Substitutions in a minibinder against a Persephonella phage-related protein

The target is a phage-related protein from Persephonella: MAEILVLTDDKVYRLYILDSVVKDIDKLKDKRSIKSIKIGIGRLAERIPNKPEQWESIKGCENLFELKIKPYRLACYVKGMDILILHIWRVQKNMSKQKRVDIEKACRIAKEVKDEFEKLVRGI

The starting binder is: QDELKRALRSIAKILFQVMLKSDDGDSFERAISLASKAIERYRKDKDVDPDELEEVARRLEEILEQ

In silico complex, binder last:
Amino acid sequence: MAEILVLTDDKVYRLYILDSVVKDIDKLKDKRSIKSIKIGIGRLAERIPNKPEQWESIKGCENLFELKIKPYRLACYVKGMDILILHIWRVQKNMSKQKRVDIEKACRIAKEVKDEFEKLVRGI
Amino acid sequence: QDELKRALRSIAKILFQVMLKSDDGDSFERAISLASKAIERYRKDKDVDPDELEEVARRLEEILEQ
Repeated sequence: MAEILVLTDDKVYRLYILDSVVKDIDKLKDKRSIKSIKIGIGRLAERIPNKPEQWESIKGCENLFELKIKPYRLACYVKGMDILILHIWRVQKNMSKQKRVDIEKACRIAKEVKDEFEKLVRGI
Repeated sequence: QDELKRALRSIAKILFQVMLKSDDGDSFERAISLASKAIERYRKDKDVDPDELEEVARRLEEILEQ
């Protein structure tokens, strides 16, 4: 079972991350990619992007959004000011089946962790 | 076990501080690698000594202070 880690509780948004996502970022082994993800997560703590090329709801999954850090996507579960980063994947052009698979995985993960996350949020 | 989860939470908070304050990707890359290894250690052995994870937190603080 993935663990929910608190990244920050003293910014505009409280950010959380699954330990599995930390491992997935490490596996990228690409300095530029890791730096882009770093910048994107840091900005999210201050403000949710308001442009669809940066932030978009995931259809069929309540409270789930894509944070777009080209070529990566991070699935983010949002409850008020609390945001859980629960899945990361790389988007490749002409790979719509892969995108659907990763969206379905993000939805499944969200369902698995929703109760634990909401309990954690209430205990803060 | 509560000590282990507390250490992991400390690691995550320090990792985020490195993320905010580092000027380049090298410091964050080192930090994410340390955090990832600590997470893997925790998942593999729930009886791991909490001091091992706390040492990772100290290593992350050293990166933060560079």

Every structure and binding outcome here is a computed prediction, not a measurement.

Step 1. Binder A12 rests on target L5, and D24, in the binder's loop, grazes target K38. Would A12D/D24E be expected to raise or lower binding?

Prediction: Lower it sharply, with no reliable bound arrangement. Placing a charge against leucine is a likely cost, though the substitutions are not separated. The starting design remains the incumbent.

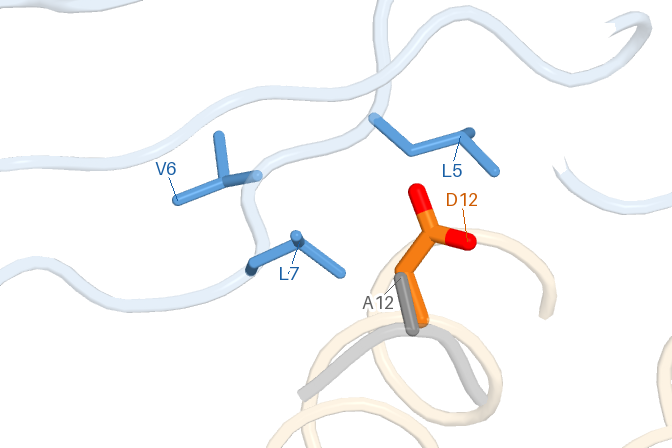
A12D is overlaid on the earlier pose, with the old side chain gray, the new one orange and target L5, V6 and L7 blue. Only one of the repeated predictions is pictured each time, with dashes for its possible hydrogen bonds; the discussion ignores those that don't recur across predictions.

Step 2. Binder K13 forms a salt bridge with target D9, while Y42 lies against target E3 and hydrogen-bonds to it. With K13R/Y42N, would binding get stronger?

Prediction: No, it would weaken greatly, and no convincing complex forms. Arginine keeps the charge, so suspicion falls on losing the tyrosine's ring and reach.

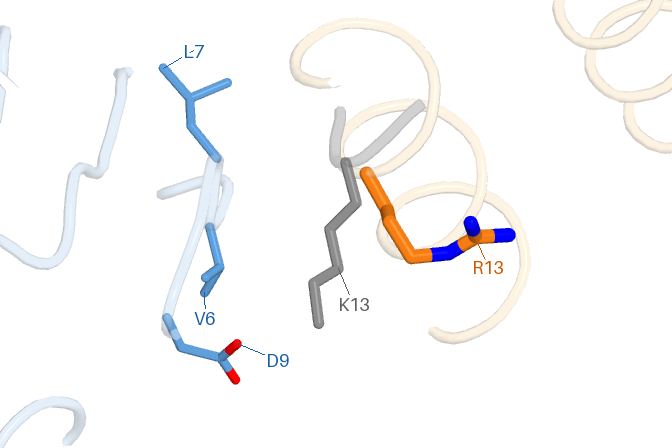
K13R is shown with target V6, L7 and D9.

Step 3. On the binder's second helix, E29 brushes target K29, K31 and I34, and R43 pairs with target D19 near the like-charged K23. Does E29W/R43V hurt or help binding?

Prediction: It hurts badly, leaving the binder's placement uncertain. Valine cannot keep the salt bridge, and tryptophan may be too bulky.

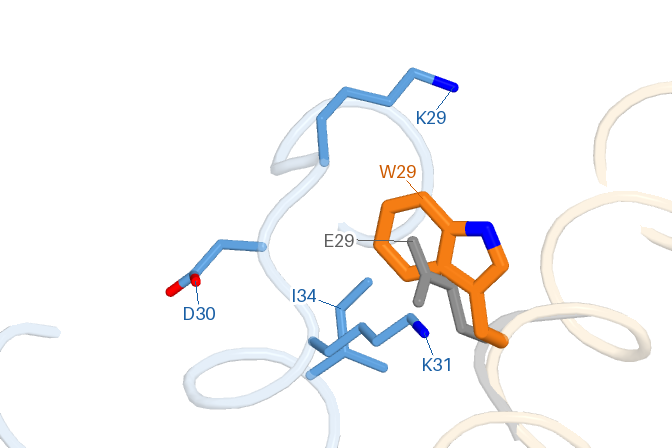
E29W is shown with target K29, D30, K31 and I34.

Step 4. Binder L20 lightly touches target K11 and G42, while I39 nestles against target D19, V22 and K23. Is binding stronger or weaker with L20D/I39D?

Prediction: Much weaker, with no dependable pose. Aspartate at 39 probably sacrifices nonpolar packing and repels target D19.

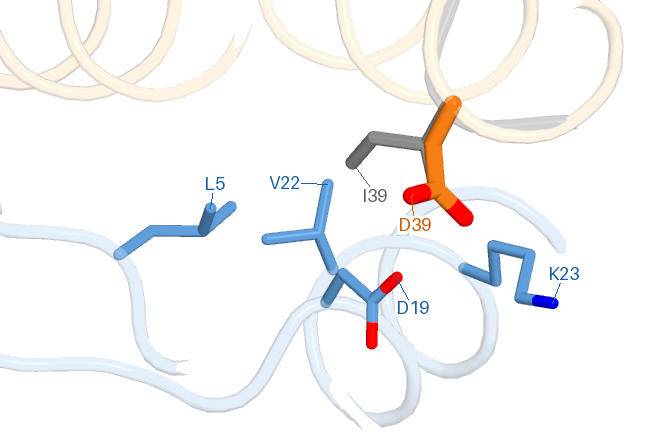
I39D is shown with target L5, D19, V22 and K23.

Step 5. Binder K13 pairs with target D9, and G25, at the start of the second helix, skims target K31. What is the verdict on K13G/G25I?

Prediction: Neutral; binding is about flat, and the incumbent stays. G13 only grazes target V6 and L7, while I25 meets target K31, I34 and K35. Either the new packing offsets the lost bridge or neither matters much.

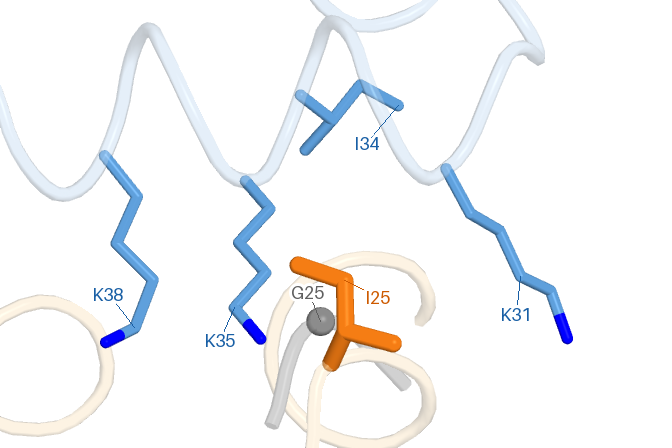
G25I is shown with target K31, I34, K35 and K38.

Step 6. Binder G25 skims target K31, and I32 sits against target V22, I25 and D26. Relative to the incumbent, would G25D/I32L raise or lower binding?

Prediction: Raise it greatly, making this the incumbent. D25 forms salt bridges with target K35 and K38, and L32 trades target V22 for I34. Binder K13 gains contact with target V6, while M19 and S22 lose backbone hydrogen bonds to target K38. An acid among lysines plausibly helps, though leucine's fit may contribute too.

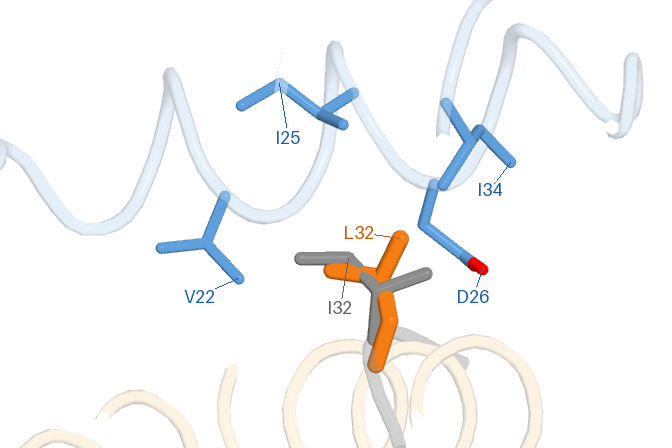
I32L is shown with target V22, I25, D26 and I34.

Step 7. Binder K13 now touches target V6 besides pairing with D9, and E29 leans on target K31. If the binder carried K13M/E29M, would binding strengthen?

Prediction: Yes, and both substitutions are kept. M13 holds target V6 without the salt bridge, and M29 reaches target I34 as well as K31. Methionine's flexible, nonpolar chain seems to suit these hydrophobic neighbours.

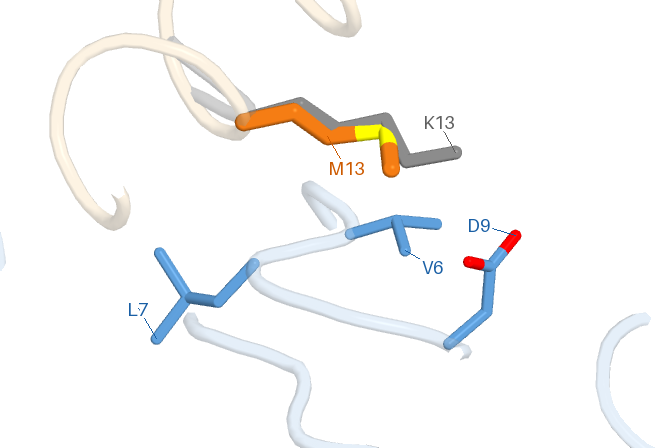
K13M is shown with target V6, L7 and D9.

Step 8. Binder R9 lies on target V6, and L32 fits against target I25, D26 and I34. Does R9M/L32K hurt or help?

Prediction: It hurts severely, and no credible pose emerges. Burying lysine's charge between isoleucines is the likelier problem, despite the nearby aspartate.

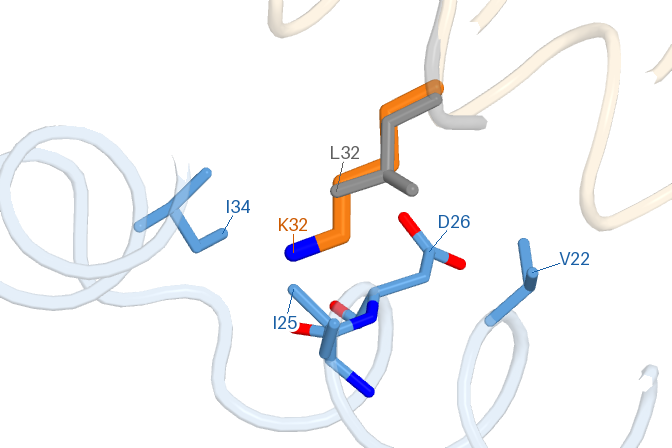
L32K is overlaid on the earlier pose beside target V22, I25, D26 and I34.

Step 9. On the binder's first helix, F16 covers target L7, T8, K11 and L15, and M19 meets target K38 and I41. Which word fits binding with F16V/M19W, stronger or weaker?

Prediction: Weaker by far, with no settled placement. Valine may underfill the ring's space, and tryptophan may crowd the methionine's.

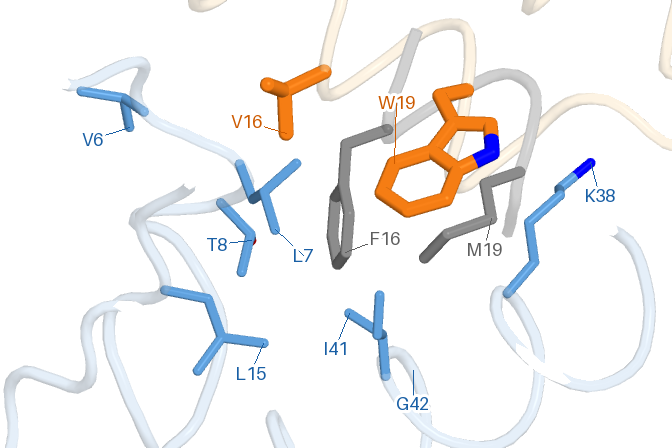
F16V/M19W is shown with target V6, L7, T8, L15, K38, I41 and G42.

Step 10. Binder F28 rests on target I34 and K38, while R43 pairs with target D19 and hydrogen-bonds to the target's M1 backbone. What verdict does F28E/R43Y earn?

Prediction: Unfavourable; binding drops steeply. E28 forms a salt bridge with target K38 but leaves I34. Y43 hydrogen-bonds to target D19 and the M1 and E3 backbone, without a charge pair. Binder M19 regains its backbone bond to target K38, but packing on target L15, I41 and K35 disappears. The new polar contacts apparently cannot repay these losses.

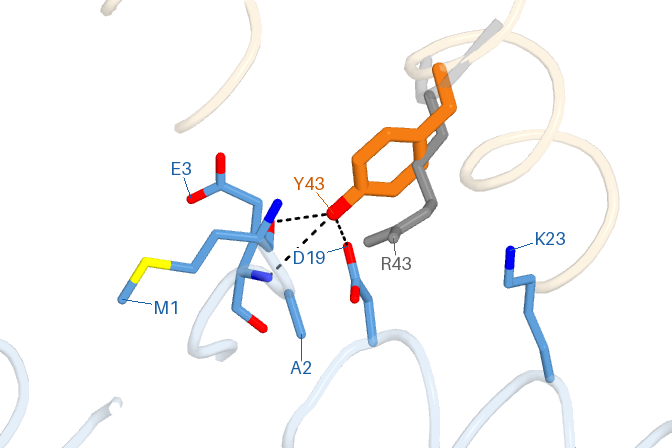
R43Y is shown with target M1, A2, E3, D19 and K23.

Step 11. Binder L32 contacts target I25, D26 and I34, while E40 just reaches target K23. Would L32Q/E40Q be expected to raise or lower binding?

Prediction: Lower it greatly, leaving no trustworthy complex. As with lysine, a polar group at 32 probably suits the isoleucines poorly, though removing the acid at 40 may add to the loss.

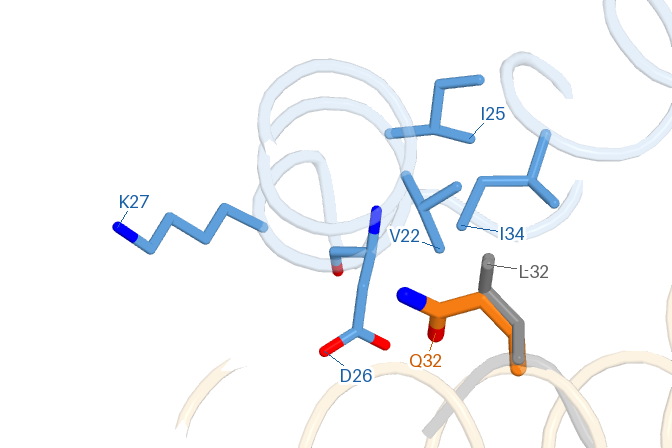
L32Q is overlaid on the earlier pose beside target V22, I25, D26, K27 and I34.

Step 12. Binder S36 hydrogen-bonds to target D26, and R43 engages target D19 and the M1 backbone. Would S36A/R43G make binding stronger?

Prediction: No, it would weaken. A36 sits against target K23 and D26, G43 makes no steady contact, and binder Y42 loses its hydrogen bond to target E3. Glycine removes the salt bridge and may also loosen the helix.

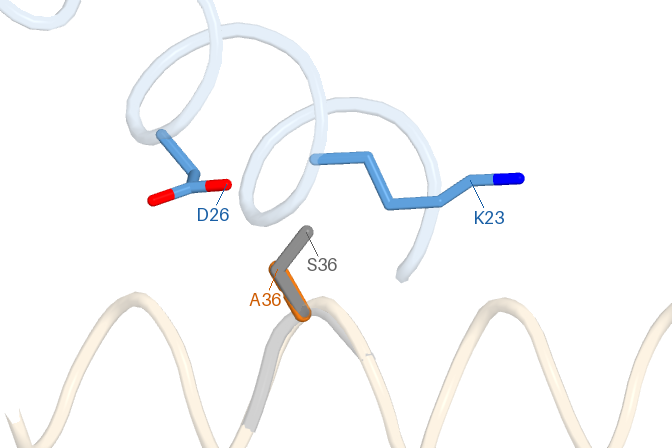
S36A is shown with target K23 and D26.

Step 13. Binder M13 touches target V6, and I39 lies against target D19, V22 and K23. Does M13I/I39R hurt or help binding?

Prediction: It hurts greatly, and the pose becomes uncertain. Variants with either charge at 39 fare poorly, suggesting a need for nonpolar packing, although neither isolates that position.

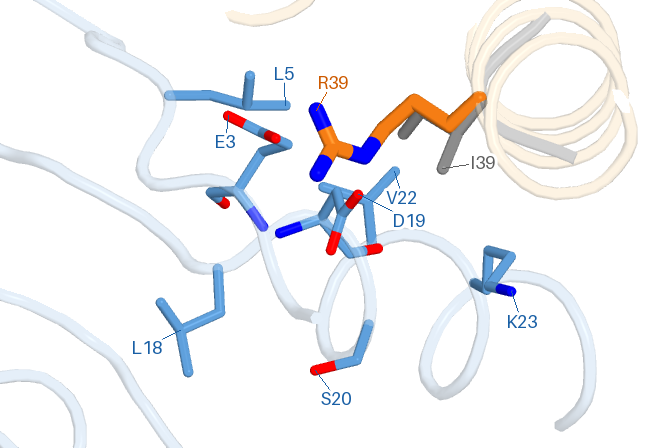
I39R is overlaid on the earlier pose near target residues including D19, V22 and K23.

Step 14. Binder M13 rests on target V6, while R43 holds target D19 and the M1 backbone. Is binding stronger or weaker with M13F/R43Q?

Prediction: Weaker. F13 shifts to target T8, binder R9 also loses target V6, and Q43 keeps only a hydrogen bond to target D19. Uncovering the valine and losing the charge pair could both matter.

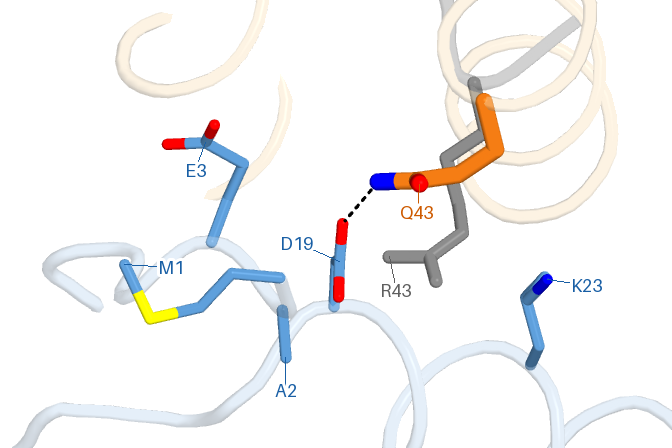
R43Q is shown with target M1, A2, E3, D19 and K23.

Step 15. Binder R9 leans on target V6, and S22, in the loop, grazes target K38. What is the verdict on R9Q/S22V?

Prediction: Favourable; binding goes up, and this becomes the incumbent. Q9 lies along target L5 and V6 and hydrogen-bonds to the V6 backbone. Binder V22 makes a backbone hydrogen bond to target K38, and binder L8 now meets target L5. Glutamine's amide plausibly suits the strand's exposed backbone, while valine may steady the loop.

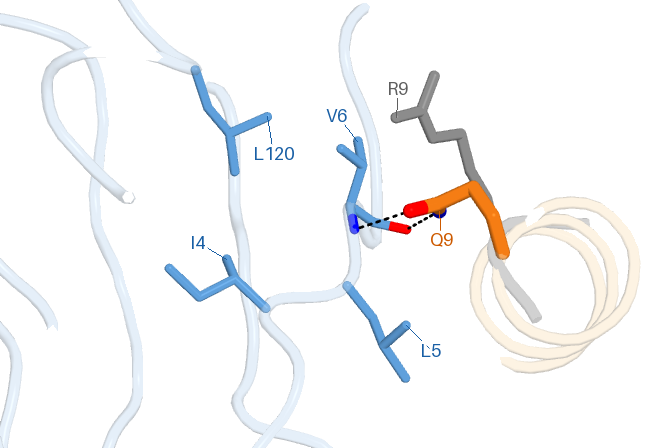
R9Q is shown with target I4, L5, V6 and L120.

Step 16. Binder S36 hydrogen-bonds to target D26, and R43 pairs with target D19 near K23. Against the incumbent, would S36A/R43K raise or lower binding?

Prediction: Neither, most likely, so the incumbent stays. A36 touches target K23 and D26, while K43 keeps the salt bridge and bonds to the target's M1 backbone. Comparison with S36A/R43G suggests that the positive side chain at 43 matters more than the hydroxyl at 36.

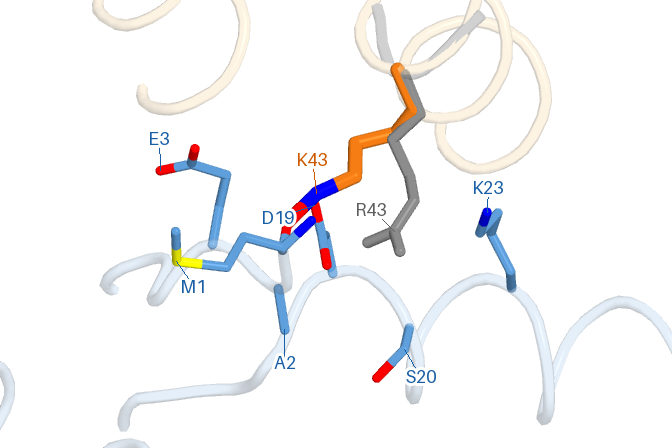
R43K is shown with target M1, A2, E3, D19, S20 and K23.

The best design carries R9Q/K13M/S22V/G25D/E29M/I32L and is predicted to bind far better than the start: QDELKRALQSIAMILFQVMLKVDDDDSFMRALSLASKAIERYRKDKDVDPDELEEVARRLEEILEQ

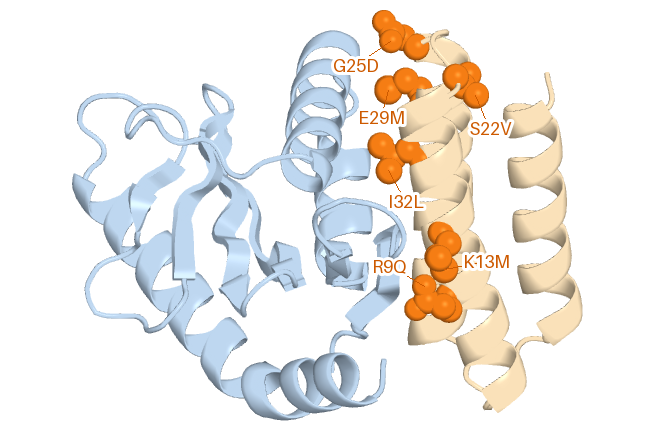
The final complex shows the target in pale blue and the binder in pale orange, with side chains that differ from the start as orange spheres.

What does this target want from a binder? The substitutions come in pairs, so individual roles are inferred, but the predictions favour a nonpolar core. On the binder's first helix, A12 and M13 cover target L5 and V6, the F16 ring covers target L7 and L15, and M19 meets target I41. On the second, F28, M29 and L32 gather around target I34, and I39 rests on target V22.

Around that core, they favour an acid at binder position 25 for target K35 and K38, arginine or lysine at 43 for target D19, glutamine at 9 for the target's V6 backbone, and tyrosine at 42 for target E3. Valine suits loop position 22, and 36 appears to accept serine or alanine. The predictions argue against charged or polar side chains at 12, 28, 32 and 39, shrinking F16 while enlarging M19, and removing the positive charge at 43.